Substitutions in a minibinder against trafficking protein particle complex subunit 3

The target was mouse trafficking protein particle complex subunit 3.

Target sequence: MSRQANRGTESKKMSSELFTLTYGALVTQLCKDYENDEDVNKQLDRMGYNIGVRLIEDFLARSNVGRCHDFRETADVIAKVAFKMYLGITPSITNWSPAGDEFSLILENNPLVDFVELPDNHSALIYSNLLCGVLRGALEMVQMAVEAKFVQDTLKGDGVTEIRMRFIRRIEDNLPAGEE

Starting binder sequence: SNERLKKLTKQIYEELKKILKSPDIVKELEKVKNDPDAFMAKAMVLGRSEDLSAEEIVKAIKRILAQQ

Modelled complex:
Amino acid sequence: MSRQANRGTESKKMSSELFTLTYGALVTQLCKDYENDEDVNKQLDRMGYNIGVRLIEDFLARSNVGRCHDFRETADVIAKVAFKMYLGITPSITNWSPAGDEFSLILENNPLVDFVELPDNHSALIYSNLLCGVLRGALEMVQMAVEAKFVQDTLKGDGVTEIRMRFIRRIEDNLPAGEE
Amino acid sequence: SNERLKKLTKQIYEELKKILKSPDIVKELEKVKNDPDAFMAKAMVLGRSEDLSAEEIVKAIKRILAQQ
């Protein structure tokens, strides 16, 4: 099949890609530094967490979002405001658990993978795993403990990219300012 | 490897200086060029501020990786 359709798409996705450039180099360097993909995944998650902690201040300063009172409101803010603000996409929210404590973000397009050129021998790599860390770190700063993980990934041949979100608990803030 | 991430961050900053058109964006990135996590966060905040071509991005990535 012709590869020319992807050529036009690649040319049209070139707005403001400082993060995508930086991320591609980061993942490649981590793959050189670590012997297995699972250690790379852990480093991406850790770095994402630290980014998310910082990012929440910018998000709150630039958005009109008020306090979210429950996990459903939080899911809407993530999909409709946060992902749009930083990645220019609006994931779909699907598959709410009966208890209302789990849902899926469906990404039909993932801009982080637009320039990836990894060899085929990275079958356990979760290339975009930094996003799970960002979600966890940002939500922790607004007193929400969550788990986030990829359960489908177009880089692995799946039809969509899917992040599963699970509410763990509300974090109580009884500490004085400047403590953790 | 934390030292290698710091070195990588500085290399990325130097390559971005070559292709970014806004002095203000370059100044913001310079402030955090020695802190990989802060640099990545700033890049995500500023990442939709300029239009860069796919060709420019790929070339910059390749130059950064070649320095390793």

Every structure and every effect on binding was computed from a model's assessment of the interface, not measured.

1. The first trial changed binder glutamate 50 to tyrosine, alanine 54 to tyrosine and glutamine 68 to threonine. Glu50, in a loop, had no stable partner; Ala54, in helix 4, touched target Phe115; and the terminal Gln68 hydrogen-bonded to target Gln29. Computed binding was essentially unchanged, so the starting design remained the baseline. Tyr50 reached target Glu10 and Ser11, Tyr54 spread over a patch including target Met14 and Glu17, and Thr68 bonded to target Lys32. The added contacts brought no net benefit.

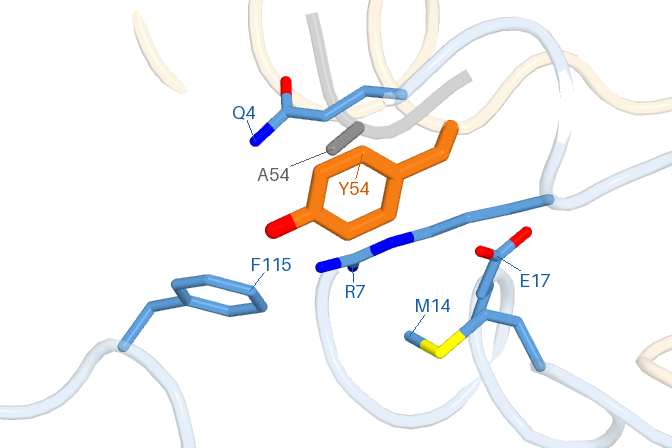
Binder alanine 54 to tyrosine, with the old binder overlaid on the new pose, the old side chain gray, the new one orange, and target Gln4, Arg7, Met14, Glu17 and Phe115 blue. The close-ups each come from a single predicted structure, whose polar contacts are dashed; the text goes by what most predictions agree on, which may be fewer bonds.

2. Binder methionine 44 to phenylalanine was paired with glutamate 50 to lysine. Met44, in helix 3, lay against target Phe19, Leu55 and Tyr86, while Glu50 was unengaged. The result was a poorer predicted binder and was discarded. Phe44 kept those partners and added target Ile51, Leu87 and Leu130, but Lys50 found none. The binder shifted, and its Arg4 lost a salt bridge to target Asp33, which may have outweighed the extra packing.

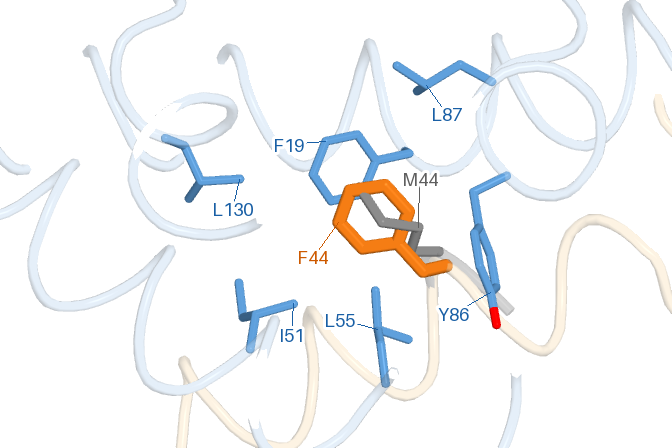
Binder methionine 44 to phenylalanine, among target Phe19, Ile51, Leu55, Tyr86, Leu87 and Leu130.

3. This trial changed binder leucine 5 to tryptophan, serine 53 to valine and isoleucine 57 to phenylalanine. Leu5 in helix 1 touched target Leu30, loop residue Ser53 grazed target Met14, and Ile57 in helix 4 met target Leu21. Computed binding went down, and the baseline stood. Trp5 added target Leu26, Gln29 and Met47, Phe57 added target Leu18, and Val53 stayed peripheral. Binder Ile61 lost target Leu21, but the contacts did not clearly explain the decline.

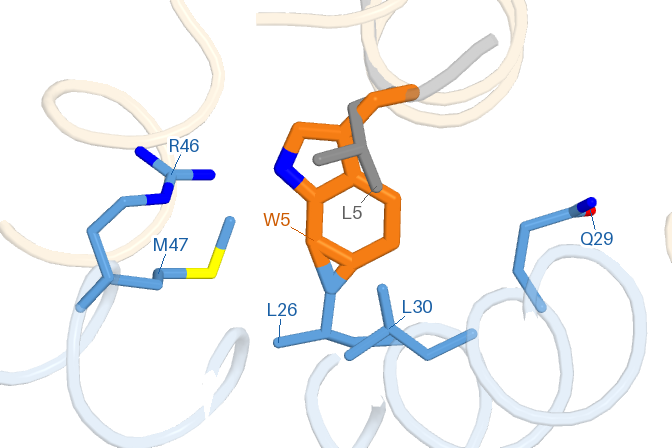
Binder leucine 5 to tryptophan, beside target Leu26, Gln29, Leu30, Arg46 and Met47.

4. Binder isoleucine 19 to tryptophan accompanied methionine 40 to isoleucine. Ile19 in helix 1 made no lasting contact, whereas Met40 in helix 3 sat among target Phe19, Thr22, Tyr23 and Ile51. The pair made a poorer predicted binder and was dropped. Trp19 stayed off the target, the pose moved, and Ile40 retained only target Ile51. Its shorter, branched side chain probably filled this pocket less well.

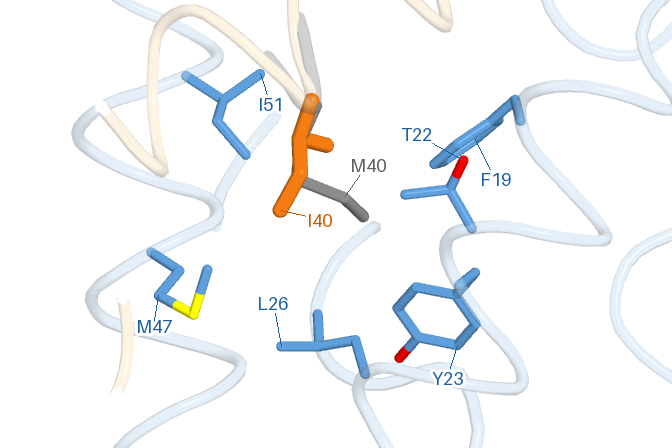
Binder methionine 40 to isoleucine, near target Phe19, Thr22, Tyr23 and Ile51.

5. Where binder helix 3 gave way to a loop, glycine 47 was changed to glutamine and arginine 48 to phenylalanine. Gly47 had only brushed target Ser15 and Leu18, and Arg48 target Ser15 and Met85. Computed binding went up slightly, and both substitutions entered the baseline. Both new residues touched target Ser16; Gln47 also hydrogen-bonded to the backbone of target Tyr86, against which Phe48 packed. Together they may have secured a loose edge of the interface.

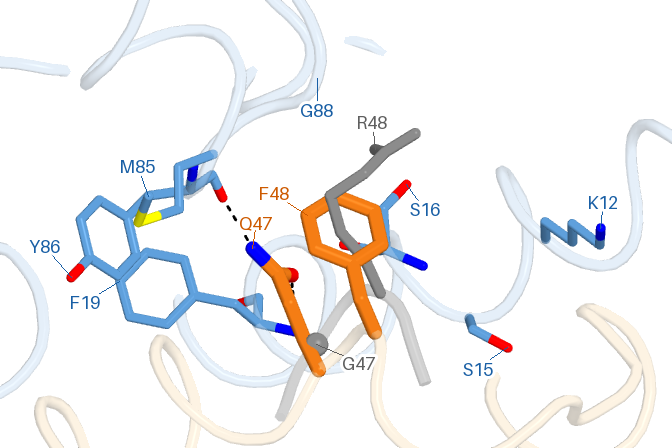
Binder glycine 47 to glutamine and arginine 48 to phenylalanine, near target Ser15, Ser16, Met85 and Tyr86.

6. Next came binder methionine 40 to phenylalanine, isoleucine 61 to phenylalanine and leucine 65 to glutamate. Met40 contacted target Phe19, Thr22, Tyr23, Leu26 and Ile51; in helix 4, Ile61 touched target Leu21 and Leu65 target Ala25. A better predicted binder resulted, and all three were carried forward. In a shifted pose, Phe40 rested on target Thr22, Leu26 and Ile51, while Phe61 and Glu65 had no consistent partners. A rigid ring plausibly suited the largely nonpolar pocket, although the trial did not isolate it.

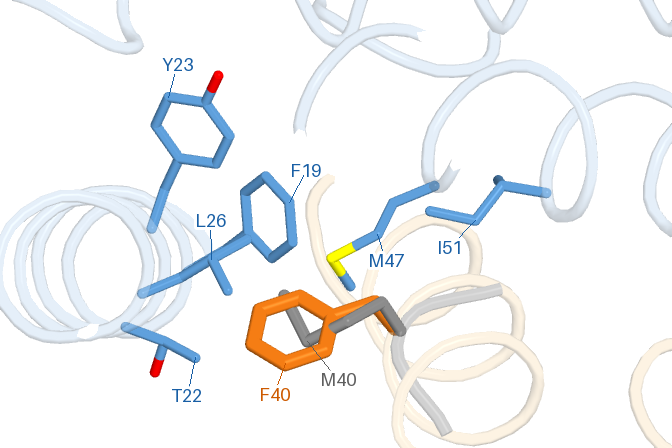
Binder methionine 40 to phenylalanine, among target Phe19, Thr22, Tyr23, Leu26, Met47 and Ile51.

7. The binder received leucine 16 to alanine, alanine 41 to tyrosine and isoleucine 64 to tyrosine. Leu16 in helix 1 touched target Leu18, Ala41 in helix 3 faced target Ile51 and Arg54, and Ile64 in helix 4 met target Arg54 and Leu55. Computed binding went down sharply, and none was kept. The binder could no longer be placed reliably, so its new contacts were unknown. Tyrosine may have been too bulky for the space around Ala41, but either other substitution could have contributed.

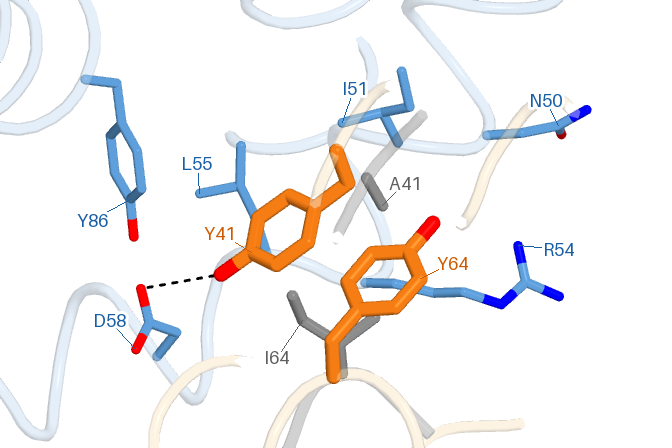
Binder alanine 41 to tyrosine and isoleucine 64 to tyrosine, with target Asn50, Ile51, Arg54, Leu55 and Asp58.

8. Binder phenylalanine 40 to methionine, a reversion, was combined with phenylalanine 48 to asparagine and glutamine 67 to asparagine. Phe40 lay on target Thr22, Leu26 and Ile51, Phe48 on target Gly88, and Gln67, in helix 4, on target Arg54 and Glu57. The variant was a poorer predicted binder, leaving the baseline intact. The pose shifted, Met40 regained target Phe19 and Tyr23, Asn48 bonded to the backbone of target Met85, and Asn67 disengaged. This fitted a preference for a ring at position 40, without establishing it.

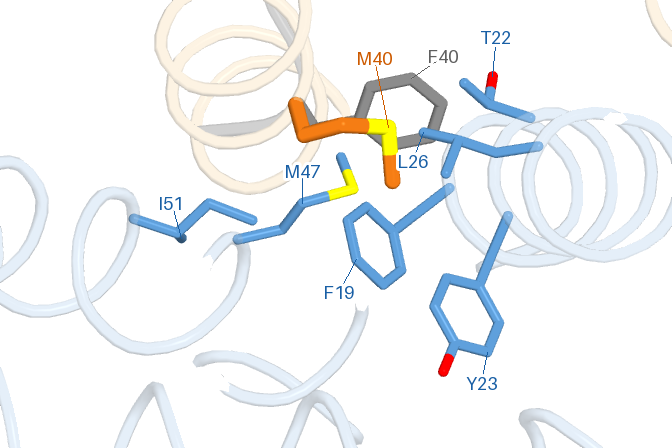
Binder phenylalanine 40 to methionine, among target Phe19, Thr22, Tyr23, Leu26 and Ile51.

9. This trial changed binder asparagine 2 to leucine, methionine 44 to leucine and glutamate 50 to glutamine. Asn2 in helix 1 skimmed target Tyr34, Met44 touched target Phe19, and Glu50 touched target Lys12. Computed binding went down slightly, and the set was discarded. Leu2 had no stable partner, Leu44 added target Tyr86, and Gln50 formed a backbone hydrogen bond with target Lys12. Binder Phe40 lost target Thr22 and binder Leu5 lost target Leu26 and Met47, perhaps offsetting those gains.

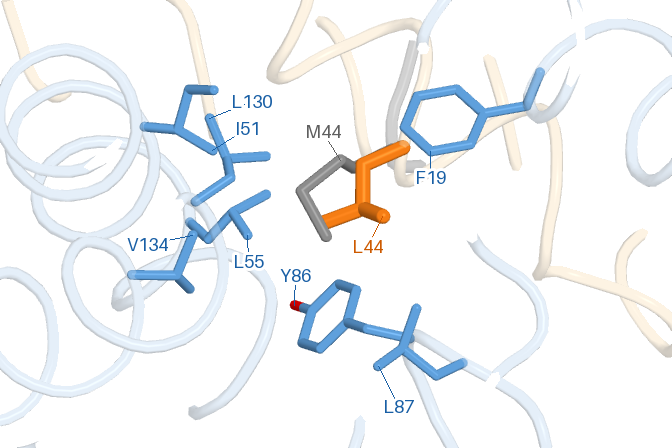
Binder methionine 44 to leucine, near target Phe19, Ile51, Leu55 and Tyr86.

10. Binder methionine 44 to phenylalanine returned, now with alanine 60 to serine. Met44 touched target Phe19, and Ala60 in helix 4 just reached target Asp58 and Arg62. Computed binding held about level, and the baseline was retained. Phe44 added target Leu55, Tyr86 and Leu87, and Ser60 hydrogen-bonded to target Asp58. The hydrophobic patch apparently had room for a ring but offered no clear reward for it.

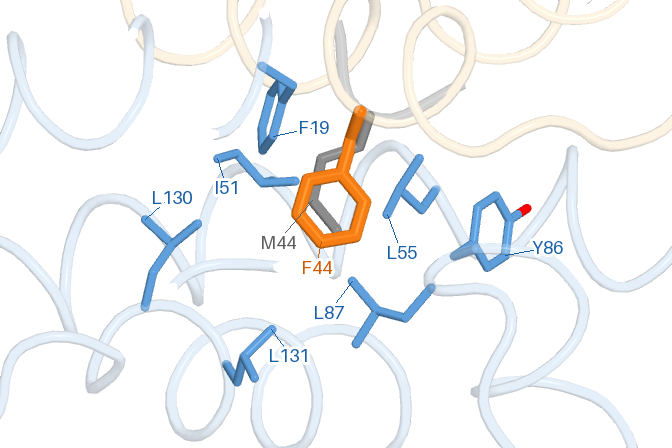
Binder methionine 44 to phenylalanine, beside target Phe19, Leu55, Tyr86 and Leu87.

11. In binder helix 3, phenylalanine 40 was changed to leucine and glutamine 47 to phenylalanine. Phe40 contacted target Thr22, Leu26 and Ile51, and Gln47 target Phe19. The pair yielded a poorer predicted binder and was not adopted. As the binder moved, Leu40 gained target Phe19 and Tyr23 but lost Thr22, and Phe47 added target Leu18. Losing either the ring at 40 or the polar amide at 47 could have been responsible.

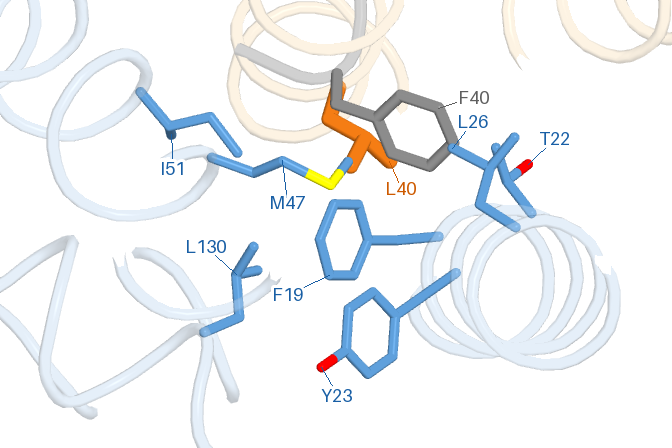
Binder phenylalanine 40 to leucine, among target Phe19, Thr22, Tyr23, Leu26 and Ile51.

12. Binder alanine 43 to leucine was tried with glutamine 47 to methionine. Both old residues touched target Phe19 from helix 3. Computed binding went down, so neither was kept. Leu43 met target Thr22 instead, while Met47 extended over target Ser15, Ser16, Phe19 and Tyr86. The pose changed, and the adjoining binder loop lost target Lys12, Arg62 and Gly88. Leucine may have been too long here, although the loss of glutamine could also have mattered.

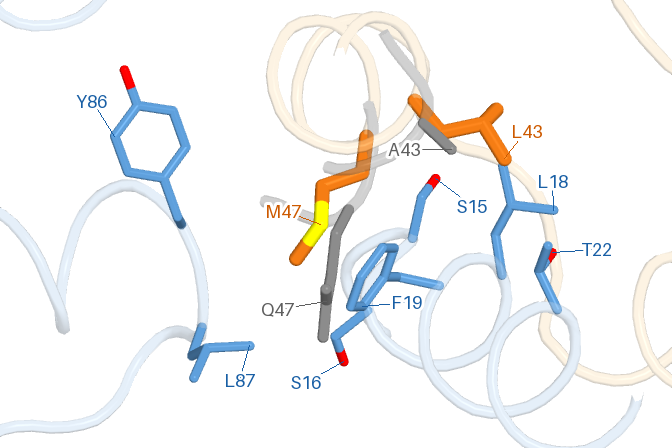
Binder alanine 43 to leucine and glutamine 47 to methionine, near target Ser15, Ser16, Phe19, Thr22 and Tyr86.

13. A single substitution changed binder alanine 43 to valine, replacing the methyl group that touched target Phe19. This made a better predicted binder, which became the baseline. Val43 kept target Phe19 and added Leu18 and Thr22, and in the adjusted pose binder Val45 reached target Asp58. Here the gain belonged to one substitution. Compact, branched valine probably filled a space that alanine left open and leucine fitted poorly.

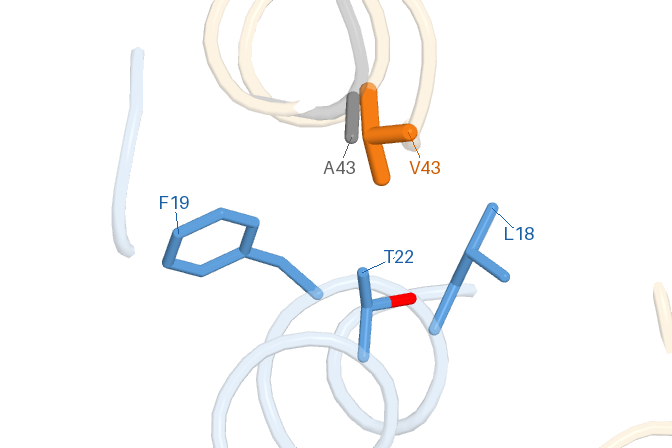
Binder alanine 43 to valine, beside target Leu18, Phe19 and Thr22.

14. Binder methionine 44 to leucine was paired with phenylalanine 48 to lysine. Met44 touched target Phe19, Leu55 and Tyr86, and Phe48 touched target Ser15, Ser16, Tyr86 and Leu87. Computed binding scarcely changed, and the baseline stayed. Leu44 kept the same partners, whereas Lys48 retained only target Ser15. Leucine seemed an adequate replacement, and the ring at 48 appeared dispensable.

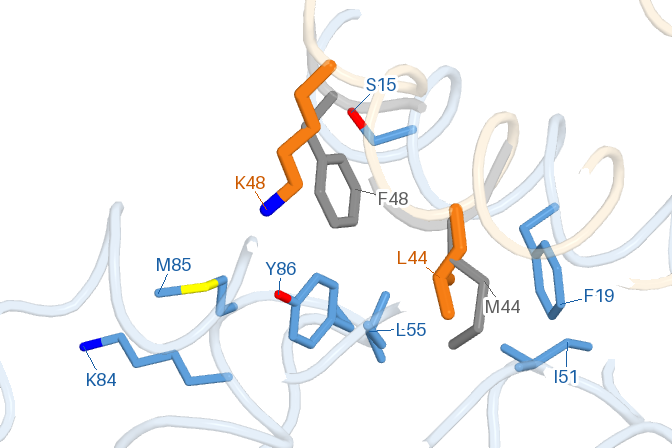
Binder methionine 44 to leucine and phenylalanine 48 to lysine, near target Ser15, Phe19, Leu55 and Tyr86.

The best design came from trial 13 and carried Phe40, Val43, Gln47, Phe48, Phe61 and Glu65. It was a far better predicted binder than the starting design, with a confidently modelled interface.

Final binder sequence: SNERLKKLTKQIYEELKKILKSPDIVKELEKVKNDPDAFFAKVMVLQFSEDLSAEEIVKAFKRIEAQQ

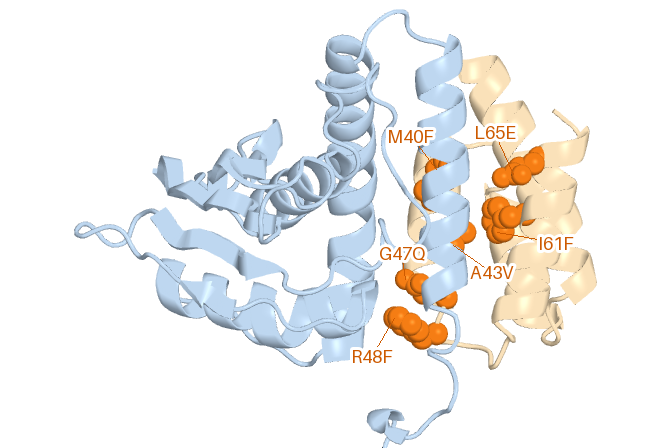
The whole final complex, with the target pale blue, the binder pale orange and the side chains that differ from the start as orange spheres.

The predictions favored a closely fitted nonpolar face on binder helix 3. The clearest preference was valine at 43, against target Leu18, Phe19 and Thr22. Combined substitutions pointed to phenylalanine at 40, finally against target Thr22, Leu26 and Met47, and to glutamine at 47, bonding to the backbone of target Tyr86. Position 44 accommodated other hydrophobic residues, but no such variant surpassed methionine.

Around this core, binder Leu5, Leu8, Leu16, Ile57 and Phe61 packed along the target helix bearing Leu18 to Leu30. Binder Arg4, Asp35 and Asp37 formed salt bridges with target Asp33, Arg54 and Arg46, respectively, though these were never varied. The predictions disfavored designs with aliphatic replacements at 40, leucine at 43 or hydrophobic residues at 47, and above all the one combining tyrosines at 41 and 64 with alanine at 16. Extra contacts from larger side chains did not reliably raise computed binding.